Mutating an antibody Fv against a DUF1364 protein

The target is a DUF1364 domain-containing protein from Pseudomonadota.

Target sequence: MSKITESARNEDCQIRIPGICNFNPETTVWCHGNGSAAGKGMWMKANDILGAYGCSSCHDVYDRRAPVPEGMTYMEVKLYFLEGLMRSLLILIKKGLVK

Starting Fv, with each chain numbered sequentially: VH: QVQLQQSDAELVKPGASVKISCKASGYTFTNYGMHWAKQKPEQGLEWIGYIDPKYDYTKYNEKFKGKATLTADKSSSTAYMQLNSLTSEDSAVYFCKRNDPGHWGQGTTLTVSS VL: DIQMTQSPASLSVSVGETVTITCRASENIERYLAWYQQKQGKSPQLLVYAASKLGDGVPSRFSGSGSGTQYSLKINSLQSEDFGSYYCQHYLTLPFTFGGGTRLEIK

Computed backbone of the complex, before any changes:
Amino acid sequence: MSKITESARNEDCQIRIPGICNFNPETTVWCHGNGSAAGKGMWMKANDILGAYGCSSCHDVYDRRAPVPEGMTYMEVKLYFLEGLMRSLLILIKKGLVK
Amino acid sequence: QVQLQQSDAELVKPGASVKISCKASGYTFTNYGMHWAKQKPEQGLEWIGYIDPKYDYTKYNEKFKGKATLTADKSSSTAYMQLNSLTSEDSAVYFCKRNDPGHWGQGTTLTVSS
Amino acid sequence: DIQMTQSPASLSVSVGETVTITCRASENIERYLAWYQQKQGKSPQLLVYAASKLGDGVPSRFSGSGSGTQYSLKINSLQSEDFGSYYCQHYLTLPFTFGGGTRLEIK
Repeated sequence: MSKITESARNEDCQIRIPGICNFNPETTVWCHGNGSAAGKGMWMKANDILGAYGCSSCHDVYDRRAPVPEGMTYMEVKLYFLEGLMRSLLILIKKGLVK
Repeated sequence: QVQLQQSDAELVKPGASVKISCKASGYTFTNYGMHWAKQKPEQGLEWIGYIDPKYDYTKYNEKFKGKATLTADKSSSTAYMQLNSLTSEDSAVYFCKRNDPGHWGQGTTLTVSS
Repeated sequence: DIQMTQSPASLSVSVGETVTITCRASENIERYLAWYQQKQGKSPQLLVYAASKLGDGVPSRFSGSGSGTQYSLKINSLQSEDFGSYYCQHYLTLPFTFGGGTRLEIK
């Protein structure tokens, strides 16, 4: 377990997909970026900071384990994830886990 | 069709309790949280609280802690709000609303009178 | 908690006029902002979400704008069916607080 992955306990979800986010910090994990744009799993394995604090519900939708909400595209889900990544990076800097 | 059907209007005496229901249909109940809001005549909308029915997680507006209790029954796809120790200040229309921008129940009018 | 301050509290206007209603949030809400219309005796109905996206079936004379802490709803060429109450609400994090509302009446 990296220090980043361990830091997710009781953090607020930063992905916050409307309608999906459960707002329950007890379910928050570090959600790694899926490499759909790059397609190179080796590159993604090497970079633990490419992720976001995500509640179980947002994580399931981003990882395609649950359906995208009605009226939303998966492209929009990816944008929520990327905004969550940016918010999470600021939190990691504040915690001293990234410079 | 997403539908949120609330229970009928209630007329109750001060000091009593009431339980308002919100029956959901047209979607998988445990996939969305449920919000509750209060609206007094000529006063706007107040957020009461939220329940995630999948994990029974709740969060309340501080103003309503001790006044409102939110529960959900997965088997009947129904959210409930119980209001305790009723006073005339609790007379209002109460709405359930799904945890997304657009889906509201029709409202339940509560009248508390001596 | 994030406070929403909505203005004006009421407006008296004529059909055909253009109306702007504003909401200010106490913190950056990152465009997690919805506008609702409520007719007398009815539940609120979605007009705008994500600060600027129209809900399904909402006429194009409605538009939303804003970012950060300041947001607006604009109604161009007001129609008779547009009279009623309007509310903003943020949905960035719990609690999802409402603005105080705007009552739009016929002059």

All structures and binding outcomes here are computer predictions, not measurements.

Mutant 1. What is the effect of mutating light leucine 94 to arginine? Result: Predicted affinity falls sharply, and the starting design remains the incumbent. Light Leu94, in CDR-L3, rests against target Phe23, whereas the arginine mutant has no reliable binding pose. A charged side chain probably makes a poor partner for that nonpolar ring.

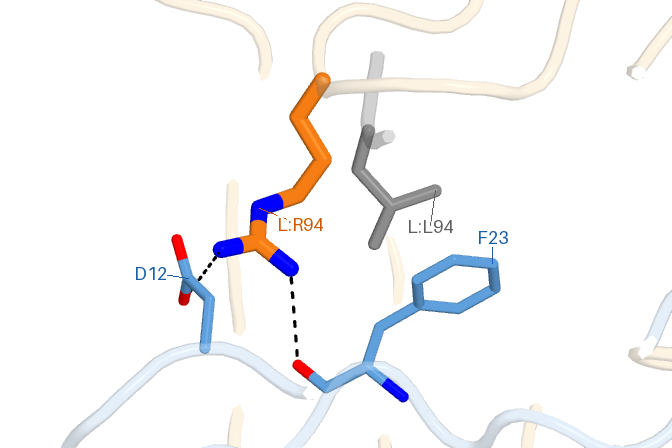
Light leucine 94 (gray, old) to arginine (orange, new), with target Asp12 and Phe23 in blue. Here and below, any dashes link polar atoms that lie close in one sampled model; only those that persist from model to model count as bonds in the text.

Mutant 2. How does light threonine 93 to glycine fare? Result: It comes out ahead in the prediction and becomes the incumbent. This CDR-L3 position only grazes target Phe23 before and after, so the contacts do not explain the gain. Glycine may let the loop adopt a more comfortable backbone shape.

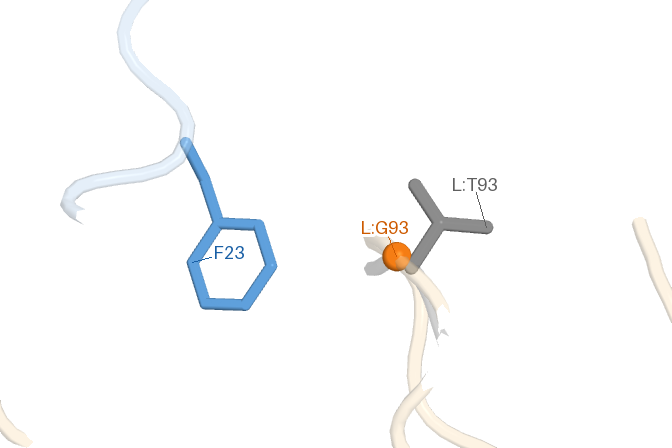
Light threonine 93 to glycine, with target Phe23.

Mutant 3. What follows from heavy tyrosine 55 to valine? Result: The mutation is expected to reduce affinity greatly and is dropped. Heavy Tyr55, in CDR-H2, lies against target Thr27 and hydrogen-bonds to target Ser56. With valine, the complex cannot be modelled confidently, plausibly because the shorter side chain offers neither the ring's reach nor its hydroxyl.

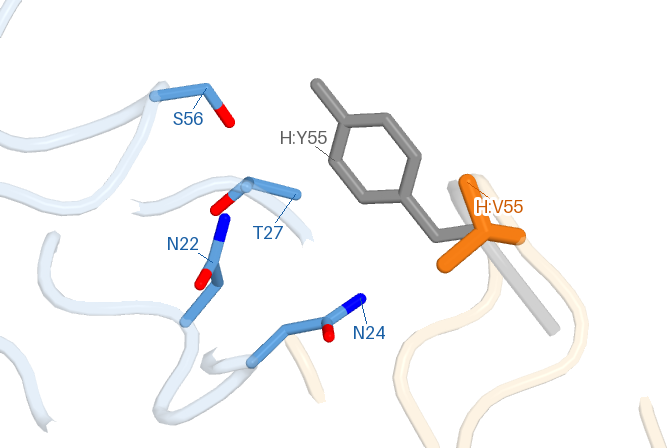
Heavy tyrosine 55 to valine, with target Asn22, Asn24, Thr27 and Ser56.

Mutant 4. What if heavy tyrosine 50 to threonine is paired with light glutamate 30 to aspartate? Result: The pair comes out far behind in the prediction, and the incumbent stands. Heavy Tyr50 (CDR-H2) touches target Asn22 and Phe23 and hydrogen-bonds to the Asn22 backbone. Light Glu30 (CDR-L1) forms a salt bridge with target Arg87, close to the like-charged target Glu83. The mutant's placement is uncertain; both side chains shorten, so either might fall short of its partners.

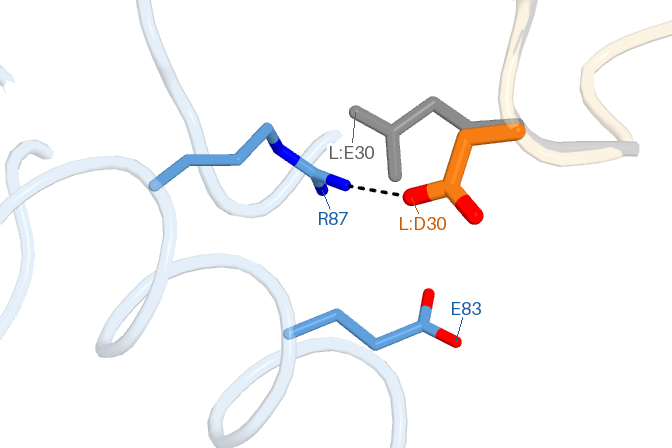
Light glutamate 30 to aspartate, with target Glu83 and Arg87.

Mutant 5. How do heavy tyrosine 32 to phenylalanine and heavy tyrosine 57 to serine fare together? Result: Predicted affinity falls steeply, and neither is kept. Heavy Tyr32 (CDR-H1) sits on target Gly19, and heavy Tyr57 (CDR-H2) covers target Asn24 and Pro25. No dependable pose emerges for the mutant. Losing a ring is a larger chemical change than losing a hydroxyl, but the two effects are not separated.

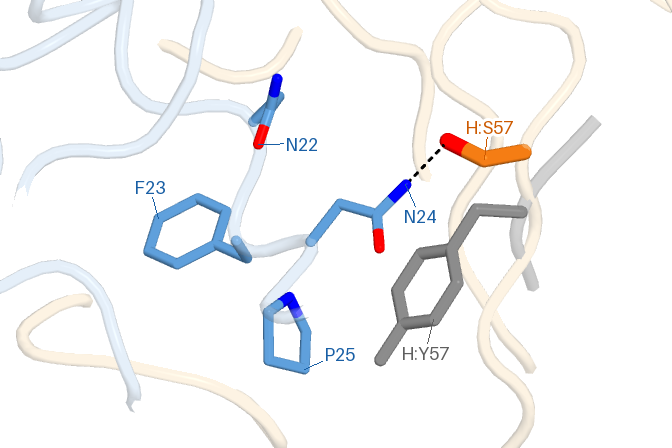
Heavy tyrosine 57 to serine, with target Asn22, Phe23, Asn24 and Pro25.

Mutant 6. What comes of heavy asparagine 99 to tyrosine with light phenylalanine 96 to serine? Result: A large loss of affinity is predicted, so the incumbent stays. Heavy Asn99 (CDR-H3) hydrogen-bonds to the backbone of target Cys21, while light Phe96 (CDR-L3) meets target Phe23. The mutant has no convincing binding mode, which could reflect crowding by the tyrosine, lost aromatic packing, or both.

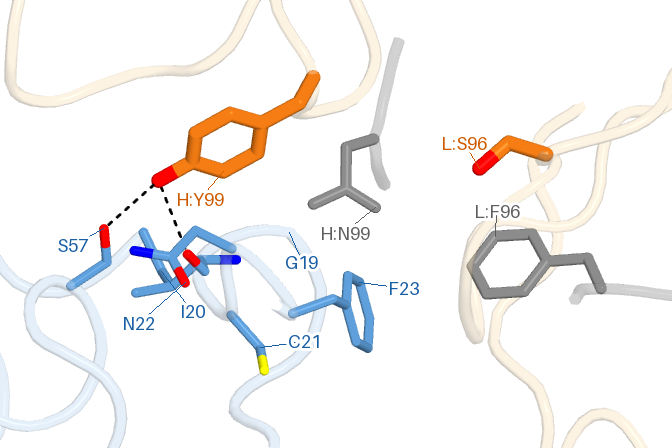
Heavy asparagine 99 to tyrosine and light phenylalanine 96 to serine, with target Gly19 through Phe23.

Mutant 7. What do heavy tyrosine 57 to alanine and light leucine 92 to isoleucine do? Result: They are expected to reduce affinity severely and are discarded. In the incumbent, heavy Tyr57 covers target Asn24 and Pro25, and light Leu92 (CDR-L3) leans on target Arg16. The new contacts cannot be assigned with confidence. As in mutant 5, the missing ring is a suspect, although isoleucine's different branching could also matter.

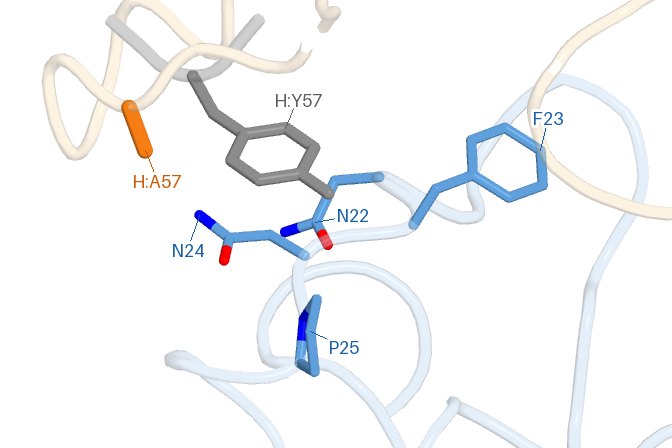
Heavy tyrosine 57 to alanine, with target Asn22, Phe23, Asn24 and Pro25.

Mutant 8. What happens with heavy proline 101 to phenylalanine plus light tyrosine 32 to phenylalanine? Result: Predicted affinity rises, and both mutations join the incumbent. Heavy Pro101 (CDR-H3) has no consistent target contact, but its replacement lies on target Pro18 and Gly19. Light Phe32 (CDR-L1) loses the tyrosine's hydrogen bond to the target Arg16 backbone, still touches Arg16 and Tyr80, and adds target Arg87. Elsewhere, heavy Asp52 gains packing and a hydrogen bond with target Asn24, and heavy Tyr57 reaches target Glu26. Heavy Tyr32 and Tyr50 lose their packing against target Gly19 and Phe23, respectively, and light Glu30 is no longer close to target Glu83. Added nonpolar burial may help, but neither mutation can take sole credit.

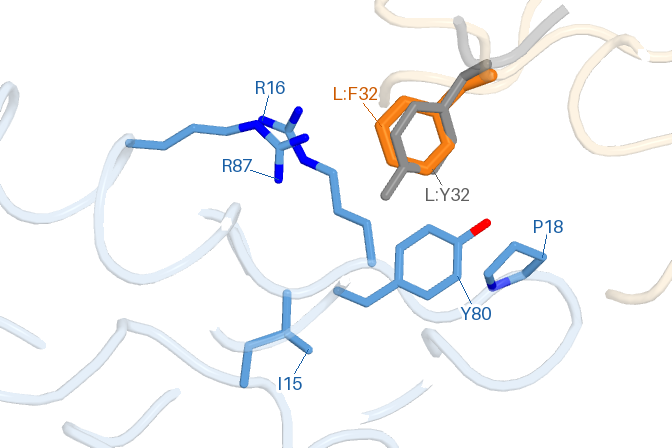
Light tyrosine 32 to phenylalanine, with target Arg16, Pro18, Tyr80 and Arg87.

Mutant 9. How does heavy phenylalanine 101 to threonine compare? Result: It finishes far behind in the prediction, so phenylalanine stays. The ring covers target Pro18 and Gly19, and with threonine the pose becomes unreliable. This patch of target loop seems to prefer a broad nonpolar face, which neither threonine nor the original proline supplies.

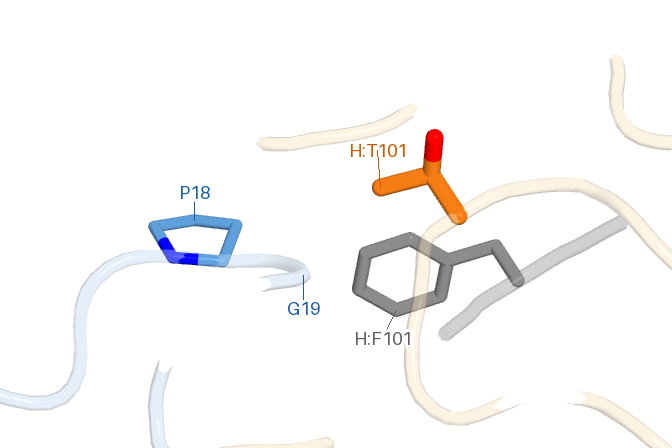
Heavy phenylalanine 101 to threonine, with target Pro18 and Gly19.

Mutant 10. What is the effect of heavy tyrosine 32 to arginine with heavy aspartate 100 to glycine? Result: The pair is expected to enhance affinity and is carried forward. Heavy Tyr32 by now only brushes target Gly19, whereas arginine hydrogen-bonds to that residue's backbone. In CDR-H3, heavy Asp100 presses against Gly19, while glycine hardly reaches it. The new bond, the removed negative charge or a freer loop could each contribute.

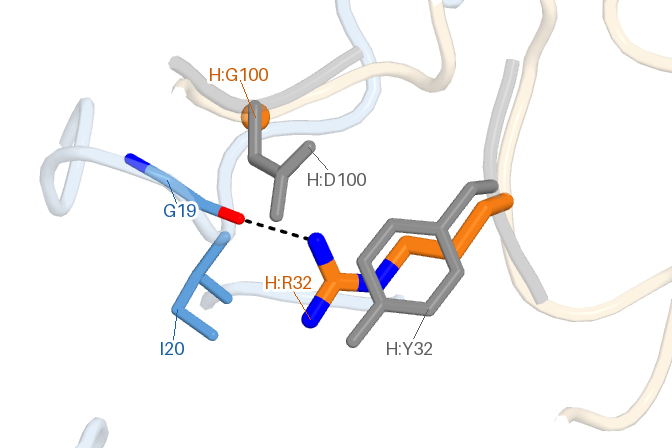
Heavy tyrosine 32 to arginine and heavy aspartate 100 to glycine, with target Gly19 and Ile20.

Mutant 11. What follows from heavy asparagine 99 to glutamate and heavy glycine 100 to glutamate? Result: Predicted affinity falls a long way, leaving the incumbent unchanged. Heavy Asn99 bonds to the target Cys21 backbone and touches target Phe23, while heavy Gly100 skims target Gly19. The mutant cannot be placed with confidence. Adjacent acids may be a poor match for the backbone carbonyls of this target loop.

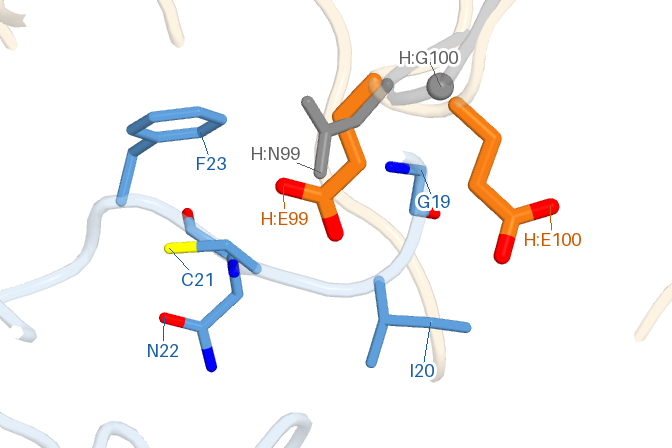
Heavy asparagine 99 and glycine 100 to glutamate, overlaid on the incumbent's pose, with target Gly19 through Phe23.

Mutant 12. What if heavy tyrosine 50 to histidine accompanies heavy asparagine 99 to arginine? Result: Predicted affinity is about unchanged, and the incumbent is retained. Heavy His50 trades a bond to the target Asn22 backbone for one to the Phe23 backbone, and also packs against Phe23. Heavy Arg99 leaves target Cys21 and Phe23, hydrogen-bonds to target Ser57 and the Gly19 and Ile20 backbones, and touches Ile20 and Asn22. Heavy Arg32 loses its bond to Gly19. Gains and losses appear to cancel.

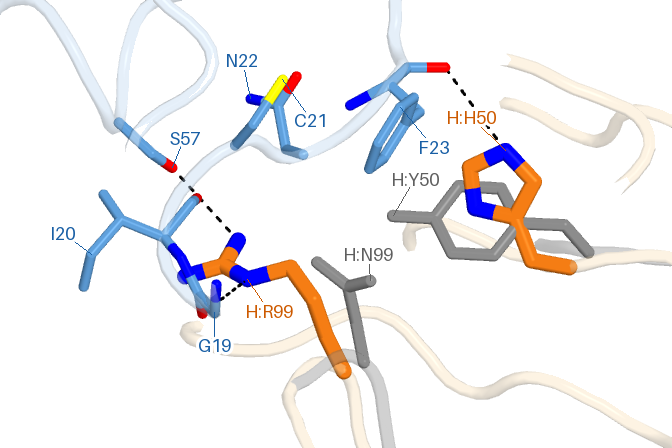
Heavy asparagine 99 to arginine and heavy tyrosine 50 to histidine, with target Gly19 through Phe23 and Ser57.

Mutant 13. How do light leucine 92 to serine and light leucine 94 to phenylalanine fare? Result: They come out roughly level in the prediction and are not adopted. Light Ser92 replaces packing against target Arg16 with a hydrogen bond from its own backbone, and light Phe94 keeps the contact with target Phe23. Light Glu30 gains a salt bridge to Arg16, while heavy Asn99 loses its packing on Phe23. Taken with mutant 1, this suggests that light position 94 accepts a larger side chain if it is nonpolar.

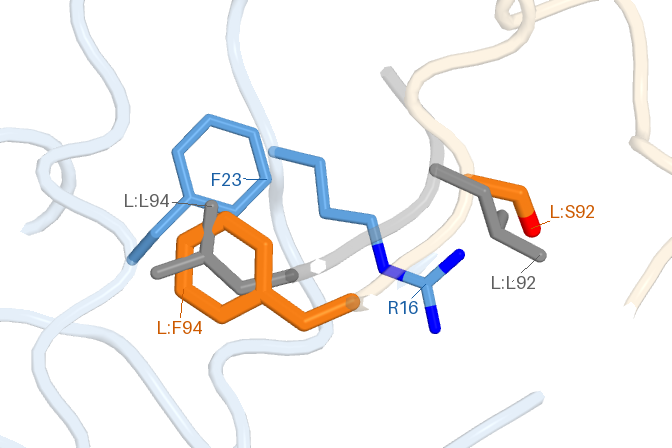
Light leucine 92 to serine and light leucine 94 to phenylalanine, with target Arg16 and Phe23.

Mutant 14. What does heavy tyrosine 57 to arginine do? Result: It is expected to reduce affinity greatly, so tyrosine remains. Heavy Tyr57 spans target Asn24, Pro25 and Glu26, but arginine yields no trustworthy pose, despite the nearby acid. This single mutation suggests that ring packing matters more here than a possible charge pair.

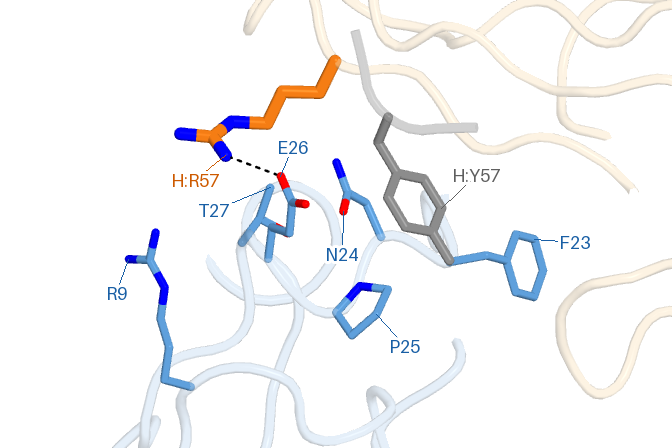
Heavy tyrosine 57 to arginine, with target Arg9, Asn24, Pro25 and Glu26.

Mutant 15. What comes of heavy arginine 32 to serine with heavy tyrosine 57 to tryptophan? Result: Predicted affinity holds about steady, and the incumbent stays. Heavy Ser32 loses arginine's bond to target Gly19 and finds no lasting contact. Heavy Trp57 covers target Asn24, Pro25 and Glu26, as tyrosine does. Another aromatic therefore seems acceptable, though the two mutations could be offsetting each other.

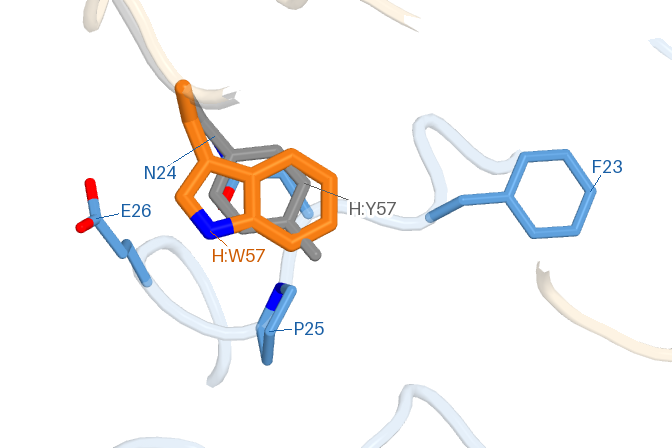
Heavy tyrosine 57 to tryptophan, with target Phe23, Asn24, Pro25 and Glu26.

Mutant 16. How does heavy aspartate 52 to asparagine compare? Result: The prediction puts it far behind, and aspartate is kept. Heavy Asp52 (CDR-H2) touches and hydrogen-bonds to target Asn24, whereas the mutant has no well-defined pose. The two side chains are similar in size, so the loss probably reflects the missing charge or the exchange of an acceptor oxygen for a donor group.

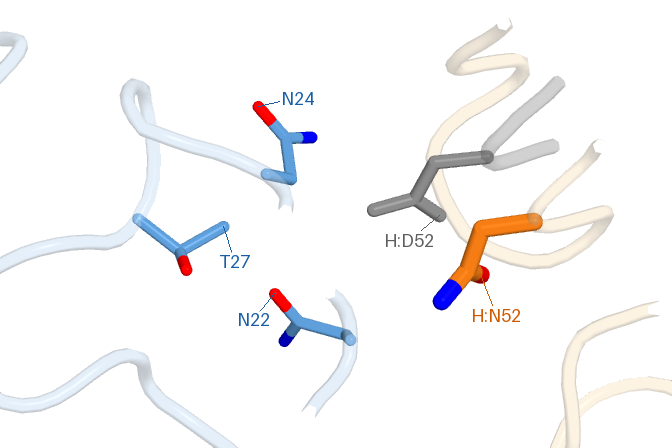
Heavy aspartate 52 to asparagine, with target Asn22, Asn24 and Thr27.

The best design overall is mutant 10, which comes out far ahead of the start in the prediction and has a confidently modelled interface. It carries heavy tyrosine 32 to arginine, aspartate 100 to glycine and proline 101 to phenylalanine, along with light tyrosine 32 to phenylalanine and threonine 93 to glycine.

Final Fv: VH: QVQLQQSDAELVKPGASVKISCKASGYTFTNRGMHWAKQKPEQGLEWIGYIDPKYDYTKYNEKFKGKATLTADKSSSTAYMQLNSLTSEDSAVYFCKRNGFGHWGQGTTLTVSS VL: DIQMTQSPASLSVSVGETVTITCRASENIERFLAWYQQKQGKSPQLLVYAASKLGDGVPSRFSGSGSGTQYSLKINSLQSEDFGSYYCQHYLGLPFTFGGGTRLEIK

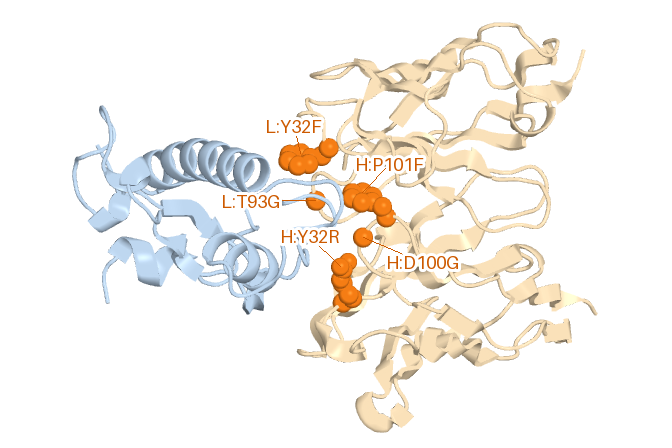
The final complex, with the target pale blue, the binder pale orange and side chains that differ from the start as orange spheres.

The predictions favor a binder that covers the target stretch from Pro18 to Thr27 with rings. Heavy Phe101 lies over target Pro18 and Gly19, heavy Tyr55 against target Thr27, and an aromatic at heavy 57 across target Asn24 to Glu26. Target Phe23 is best met by nonpolar side chains at light 94 and, less certainly, light 96.

Among polar contacts, the predictions most clearly favor aspartate at heavy 52, facing target Asn24. Heavy 32, 50 and 99 supply hydrogen bonds to the target backbone, though paired mutations can rearrange these with little predicted change. The best design also has glycine at light 93 and heavy 100, sets light Phe32 against target Arg16, Tyr80 and Arg87, and keeps salt bridges from light Glu30 to target Arg87 and light Lys53 to target Glu76.

The choices to avoid, on these predictions, are arginine at light 94 or heavy 57, small replacements for the rings at heavy 55 and 101, and asparagine at heavy 52. Small residues at heavy 50, heavy 57 or light 96, and glutamates at heavy 99 and 100, also look unfavorable, though that evidence comes only from double mutants.